Fitting a nanobody to a bacterial nucleotidyltransferase substrate binding protein

A tryptophan is the most distinctive residue at this site, a broad aromatic ring on a helix with valines and charged side chains nearby. It belongs to our target, a bacterial nucleotidyltransferase substrate binding protein, and the binder facing it is a nanobody.

Target sequence: MAEILDLTALDKATASFKVALDEYAKDTSNEFVRDACIQRFEYCYDLAAKMIARYLSMAAANPSEVKEMSFQDKVREAYSQKLLQNSWDVWWVYRDNRNKTSHSYNLNVVLEIMQDIDSFYDEVAYLLHALQTKSKTQGAS

Starting nanobody: QLQLVESGGGLVQAGGSMRLSCAASRNIATALVGWHRQAPGKQRELVAKIIGDILTYADSVKGRFTISRDNTKNTVYLQMNSLKVEDTAVYYCAARLPDRTPTYWGQGTQVTVSS

The two are predicted to dock like this:
Amino acid sequence: MAEILDLTALDKATASFKVALDEYAKDTSNEFVRDACIQRFEYCYDLAAKMIARYLSMAAANPSEVKEMSFQDKVREAYSQKLLQNSWDVWWVYRDNRNKTSHSYNLNVVLEIMQDIDSFYDEVAYLLHALQTKSKTQGAS
Amino acid sequence: QLQLVESGGGLVQAGGSMRLSCAASRNIATALVGWHRQAPGKQRELVAKIIGDILTYADSVKGRFTISRDNTKNTVYLQMNSLKVEDTAVYYCAARLPDRTPTYWGQGTQVTVSS
């Protein structure tokens, strides 16, 4: 039973995120574009976490052990497998930012999240590319 | 428990340079470390922060200030060049460790930029 990892949603979300970030860079006073950046950060974060978990489960000899791993351990494992540029030593900041978007927040919190958003995009783009590469390698053999 | 001690502040003329140090009582290689400042009558604001190899700066200091870290000394630096009177403030080092620790703050060091 070989599941093919479907990267369609992550690919589309990553592209949409880039578009918003590029627009924000043109005019950082545009609150509507800033809101779009936050929303797309949330979506990309959730999809990235989901794809990491799915990939690790598909690659593991014992998928049920992956289900029991903390998110922190999944990130460390994904990094060790070269899916991520950074390990938990950076990713805890993104997790913290994602938690902040799940609650009511003011402009100061939003601007704090925006400080880390370009580096997070780089991480998700890297992950997408790494997963695409591993998928092609599996399909080619 | 983490203790942070700032040093290097003082009086400097506009256009001058100054380097602040933040010494930590234990390993901060995995910490998010930032420099904040508070001018009289103003709210404390982020100046610069470092996590791993990722550096972030307030717009008002970009190109003039540089944050760096020496993990062998458990120390984070703020190199401040082309100082302006508007940079006058108490500068605080702050660190946040992973996994729900509170933010730790130093005592602050005064930087005064005279014209």

Structures and outcomes alike are computed: a prediction, not an assay, decides each verdict. Numbering is sequential along each chain and follows no antibody scheme.

In the starting model, the tryptophan, target W92, touches binder L32 in CDR1, I51 in CDR2, and R96 and P98 in CDR3. Binder K49, R96 and D99 form salt bridges with target D116, D96 and R95, respectively. Each step mutates the working design, meaning the best so far, and is judged against it.

If we introduce L32V/T56I/R96G, the prediction is looser binding. Binder L32 rests against target W92 and V93, T56 in CDR2 grazes target Q115, and R96 lies against W92 while pairing with target D96. The variant has no reliable pose, so its contacts are unknown. Shortening the leucine and removing the arginine side chain may leave the tryptophan poorly covered, but no single mutation can be blamed.

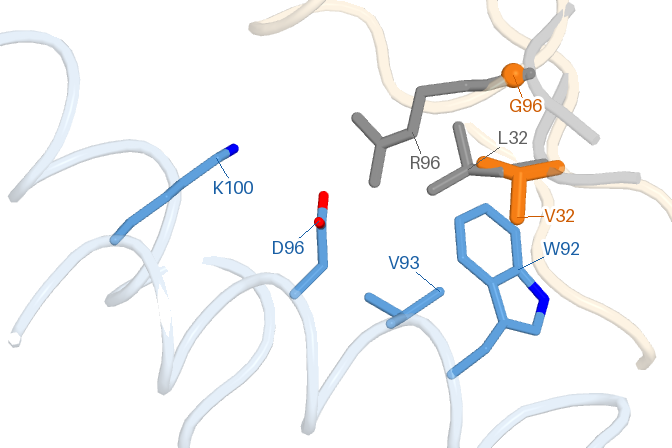
R96G and L32V laid onto the earlier pose near target W92, V93, D96 and K100, with old side chains gray, new ones orange and target residues blue. In every panel, a dashed line is a polar contact in that particular model; some don't hold up in repeat predictions, and the text doesn't count them.

For K49G, predicted binding deteriorates sharply relative to the working design. This CDR2 lysine hydrogen bonds to target Q115 and pairs its positive charge with target D116. Glycine has no side chain to do either job, which probably explains why the variant cannot be placed with confidence.

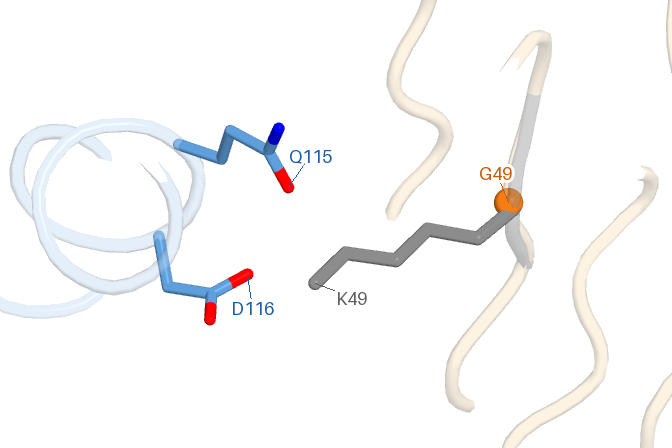
K49G laid onto the earlier pose, beside target Q115 and D116.

With R96P, modelled binding worsens greatly, and no dependable pose emerges. Arginine suits this CDR3 position because its long stem can lie on target W92 while its tip reaches target D96, even with the like charge of target K100 close by. Proline offers neither the reach nor the charge, and it may also bend the loop.

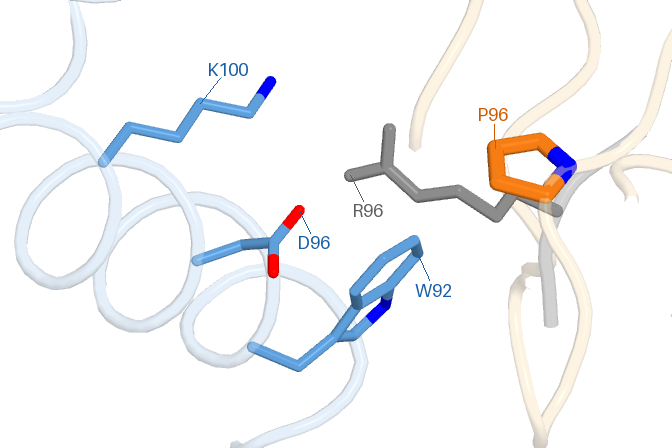
R96P laid onto the earlier pose, with target W92, D96 and K100.

According to the prediction, the T103Y variant binds better than the working design. The CDR3 threonine has no consistent partner, whereas the longer tyrosine hydrogen bonds to target E112. That extra reach plausibly accounts for the gain, although binder I51 loses touch with target W92. T103Y is carried forward.

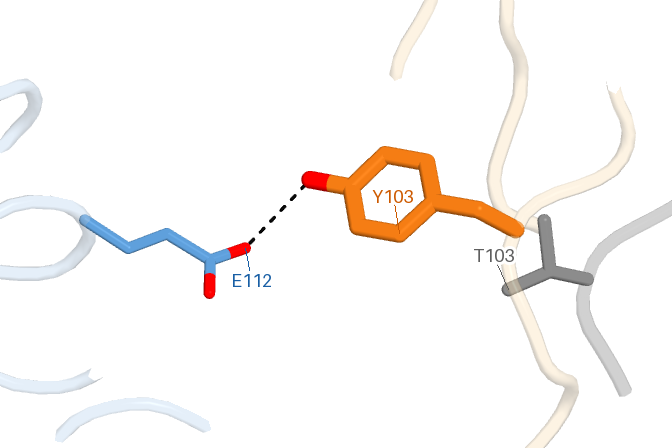
T103Y beside target E112.

If we introduce T30I/I51F/P98L, we see much looser predicted binding. Beforehand, the backbone of binder T30 in CDR1 hydrogen bonds to target W92, I51 sits on target V90 and V93, and P98 meets W92. Phenylalanine may be too bulky for the space over the valines, but without a trustworthy pose its effect cannot be separated from the others.

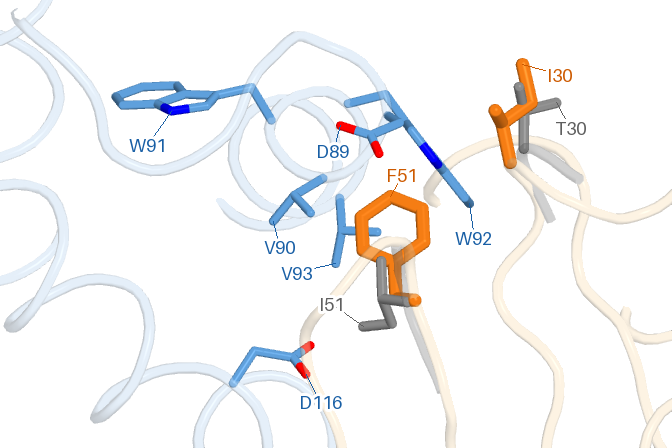
T30I and I51F laid onto the earlier pose, near target V90, W92 and V93.

For G52I/I54S/P98W, computed binding deteriorates severely. In CDR2, G52 skims target D89 and V90, and I54 leans on target V90 and S119, while P98 in CDR3 touches target W92. The mutations add bulk at the glycine and proline and strip hydrophobic surface from position 54. Any of these could hurt, and the variant's placement is too uncertain to say which.

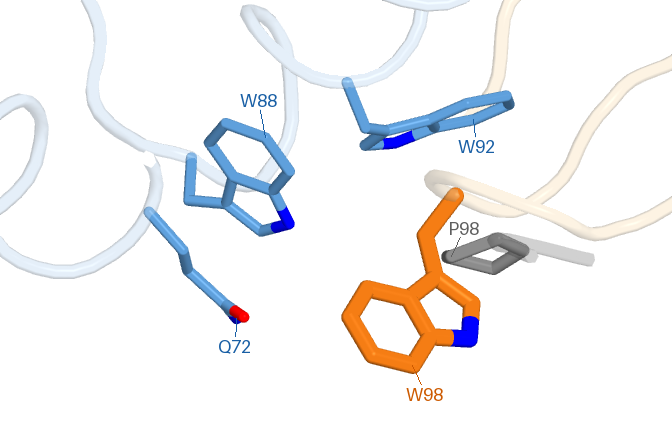
P98W with target Q72, W88 and W92.

With L32N/I51F/L97M, predicted binding worsens greatly and the pose is unresolved. Binder L32 normally covers part of target W92, I51 contacts the target valines, and L97 in CDR3 only brushes W92. A polar asparagine is probably a poor substitute against the ring. I51F again appears in a losing combination, which is suggestive but does not isolate it.

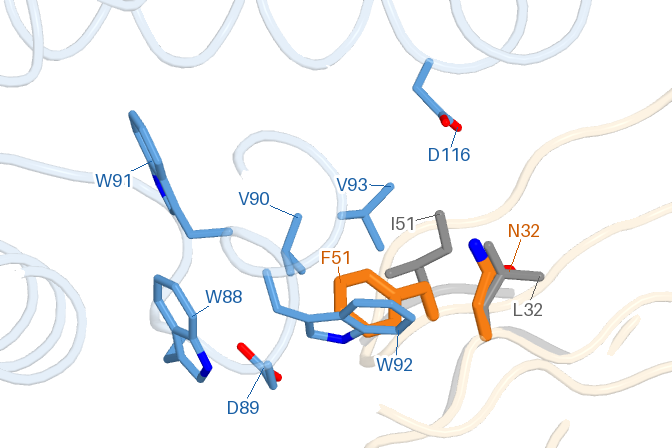
I51F and L32N laid onto the earlier pose, near target V90, W92 and V93.

According to the prediction, the L32I/I54L/R96S variant binds far worse than the working design. Binder L32, on target W92, and I54, on target V90 and S119, change shape but stay hydrophobic. Serine, however, cannot replace the arginine's salt bridge to target D96. There is no reliable pose to inspect, but that loss would fit the earlier replacements of binder R96.

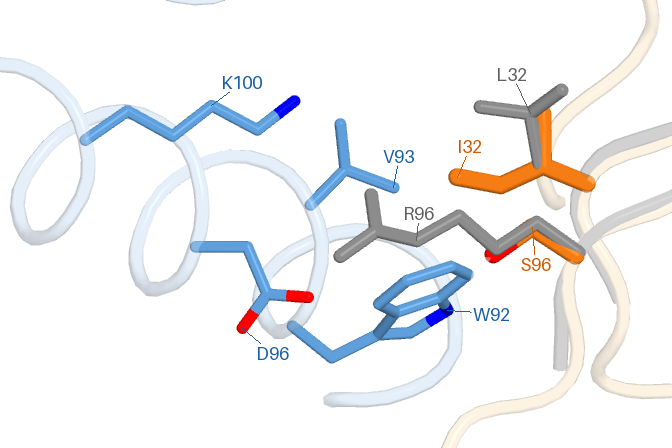
R96S and L32I laid onto the earlier pose, with target W92, V93, D96 and K100.

If we introduce P98I, the prediction is much tighter binding. Isoleucine lies against target W92 just as proline does, but its neighbour, binder D99, gains a hydrogen bond to target W88 and recovers the salt bridge to target R95 seen at the start. The backbone bond from binder T30 to W92 disappears. Removing proline's constraint may let CDR3 settle more favorably while keeping a hydrophobic side chain on the ring. P98I joins the working design.

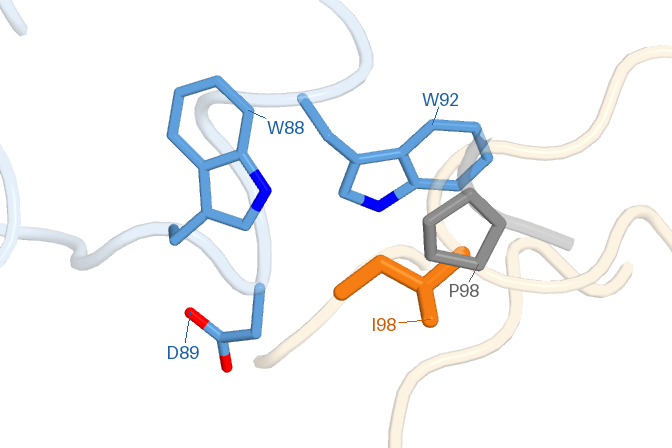
P98I with target W88, D89 and W92.

For D99N, predicted binding deteriorates sharply, leaving no credible pose. The binder's aspartate hydrogen bonds to target W88 and pairs with target R95. Asparagine is similar in size but neutral, so the charge appears to matter in this version of the nanobody.

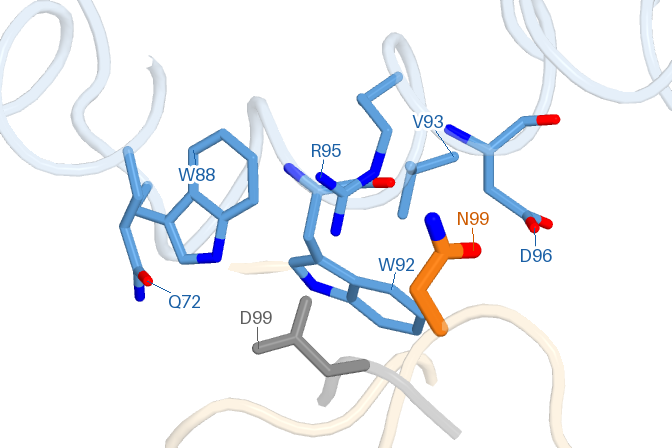
D99N laid onto the earlier pose, near target W88, W92 and R95.

With R100Q, modelled binding holds about level. Arginine and glutamine at this CDR3 position both make only glancing contact with target W92, so the positive charge seems to contribute little. The working design stays as it is.

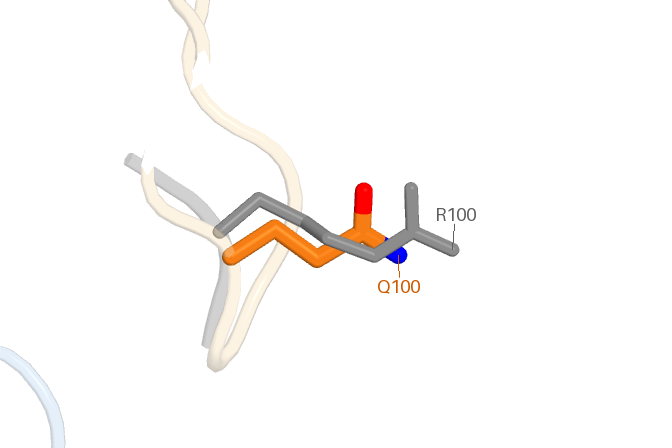
R100Q, with no target residue close enough to be drawn.

According to the prediction, the I51L/D99N/R100Q variant binds better than the working design. Binder L51 keeps the contacts with target V90 and V93 and also reaches target W92. Binder N99 retains the hydrogen bond to target W88 without the salt bridge, and Q100 still just brushes W92. All three mutations are carried forward.

The result is surprising, since D99N alone is very damaging and R100Q alone is neutral. The leucine's new contact may compensate, or removing adjacent opposite charges together may suit the loop better than removing only the negative one. The contacts do not settle the question.

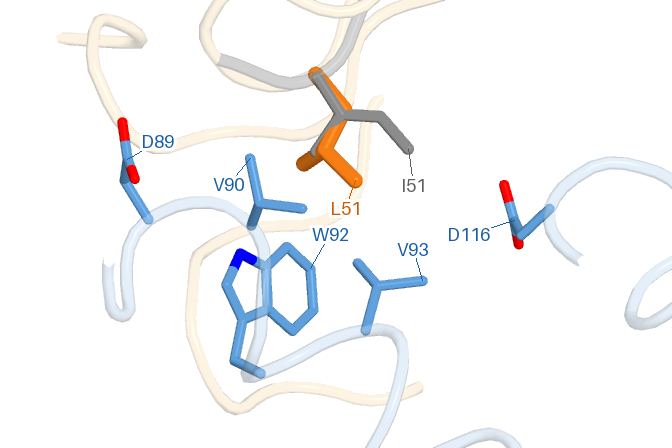
I51L among target D89, V90, W92, V93 and D116.

If we introduce I98P/N99G/Q100S, we see much looser predicted binding. The restored proline still meets target W92, but glycine gives up the hydrogen bond to target W88, and neither it nor the serine keeps a stable contact. Binder T30 regains its backbone bond to W92 and binder R96 adds a salt bridge to target E112, without rescuing the design. The loss fits the earlier preference for isoleucine over proline, though the missing W88 bond may share the blame.

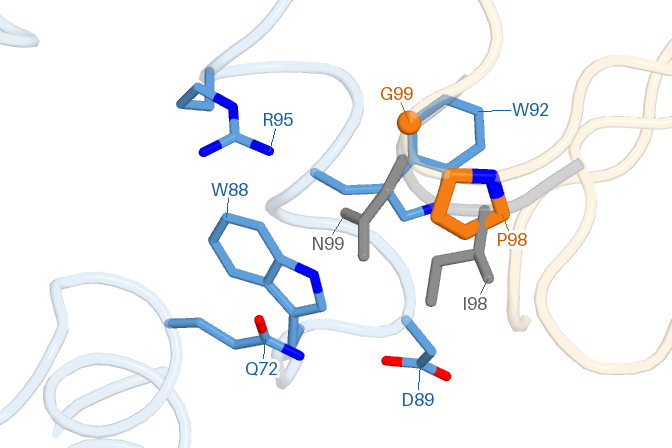
I98P and N99G with target Q72, W88, D89, W92 and R95.

For I54Y/L97I/I98M, computed binding deteriorates. Binder Y54 keeps the contacts with target V90 and S119 and adds hydrogen bonds to target Q85 and N86. Binder M98 extends from target W92 to W88 and D89, while position 97 stays marginal. Elsewhere, binder K49 settles against target Q115 and binder T101 bonds to target D96, but L51 leaves W92 and Y103 no longer lies against target E112. The new contacts do not explain the decline, though they may come at the cost of the existing fit.

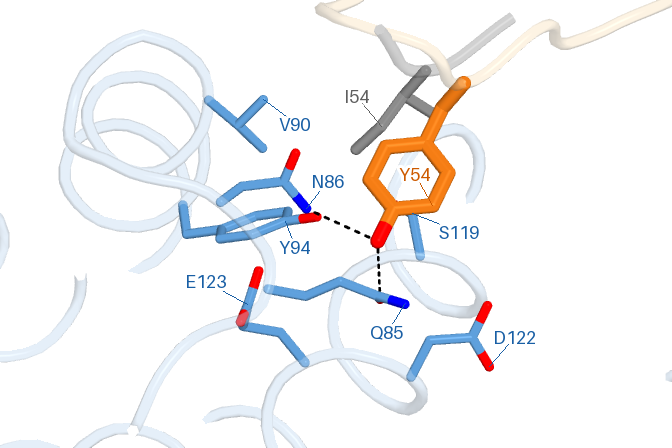
I54Y near target Q85, N86, V90 and S119.

With Q100F, predicted binding worsens greatly, and the nanobody has no convincing placement. The binder's glutamine hardly touches target W92, so a lost contact is an unlikely cause. Perhaps a bulky hydrophobic ring disturbs CDR3 where flexible, polar arginine and glutamine do not.

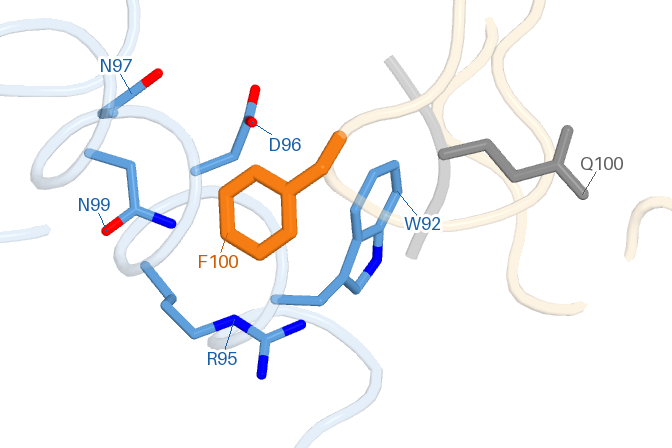
Q100F laid onto the earlier pose, near target W92, R95 and D96.

According to the prediction, the R96W/L97Y/Q100L variant binds far worse than the working design. Tryptophan cannot reproduce the arginine's salt bridge to target D96, and the other mutations put an aromatic and a hydrophobic side chain where the binder only skims target W92. The pose is uncertain, so the cause is too, but removing the like charge near target K100 is evidently not enough to offset the damage.

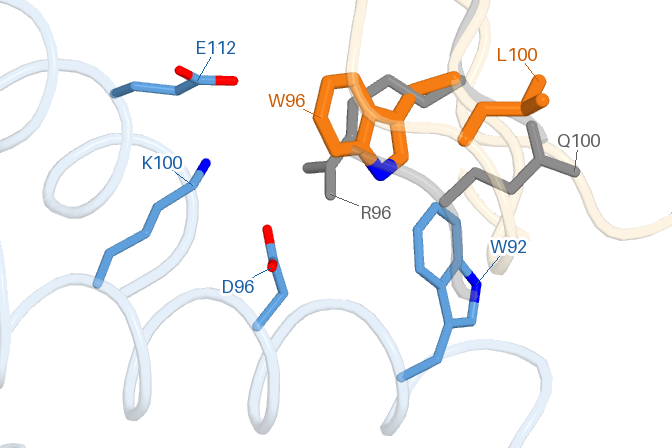
R96W and Q100L laid onto the earlier pose, with target W92, D96, K100 and E112.

If we introduce L51V, the prediction is roughly steady binding. The binder's leucine spans target V90, W92 and V93, while the shorter valine reaches only V93. The wider contact therefore seems dispensable here, which weakens the idea that reaching W92 explains the success of I51L/D99N/R100Q. The working design keeps leucine.

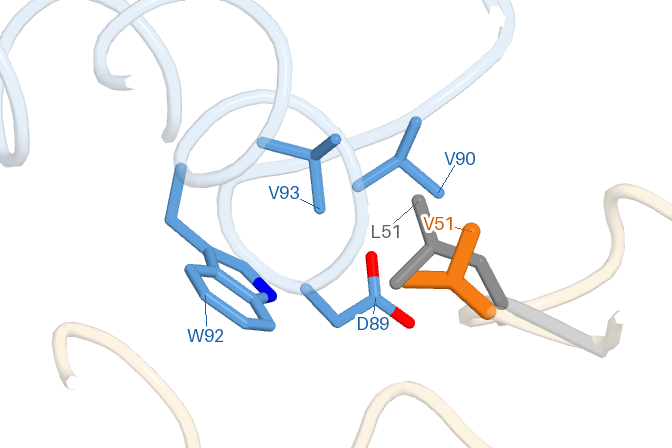
L51V with target D89, V90, W92 and V93.

For Y103T, predicted binding is about unchanged. Going back to threonine removes both the hydrogen bond and the close packing with target E112, and binder L32 loses contact with target V93. The tyrosine that helps earlier thus seems optional now, perhaps because the intervening mutations secure the interface without it. The working design retains Y103.

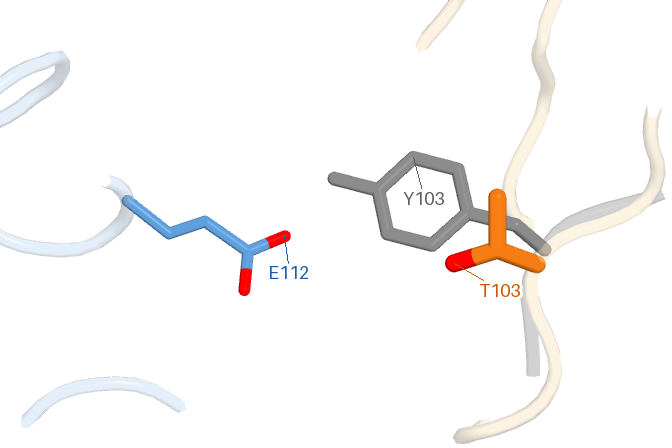
Y103T beside target E112.

The best design overall carries I51L/P98I/D99N/R100Q/T103Y. It is predicted to bind far better than the starting nanobody, and its interface is modelled with confidence.

Final nanobody: QLQLVESGGGLVQAGGSMRLSCAASRNIATALVGWHRQAPGKQRELVAKILGDILTYADSVKGRFTISRDNTKNTVYLQMNSLKVEDTAVYYCAARLINQTPYYWGQGTQVTVSS

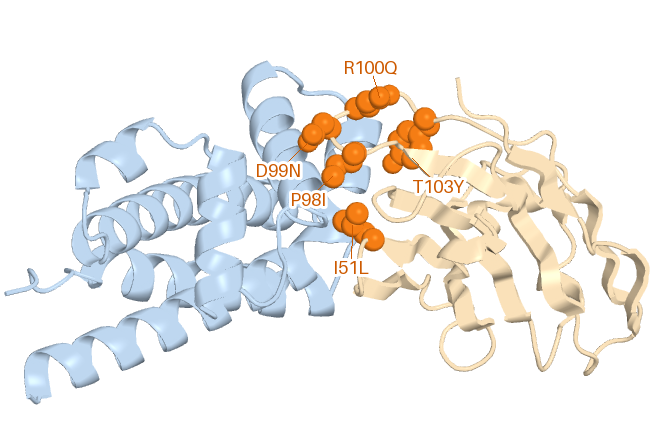
The whole final complex, with the target pale blue, the binder pale orange and the side chains that differ from the start as orange spheres.

For this target, the predictions favor aliphatic side chains over the hydrophobic patch formed by its W92, V90 and V93. Binder L32, L51, I54 and I98 supply them, with isoleucine in place of proline at 98 giving the largest gain from a single mutation. Position 51 accepts valine about as well as leucine.

Around that patch, the predictions favor long, positive side chains facing the target's aspartates: binder K49 for target D116 and neighbouring Q115, and binder R96 for target D96. Framework L46 also rests on target Q115, though no step tests it. Binder position 99 appears to suit a small polar side chain that bonds to target W88, with asparagine succeeding only alongside I51L/R100Q. Position 100 does well with glutamine or arginine, and Y103 offers a bond to target E112 whose value depends on the rest of the design.

The predictions argue against stripping binder K49 or R96, and against phenylalanine at 100. Aromatic residues at 51, 54 and 98 and a polar one at 32 also look unpromising, although that evidence comes only from combined mutations.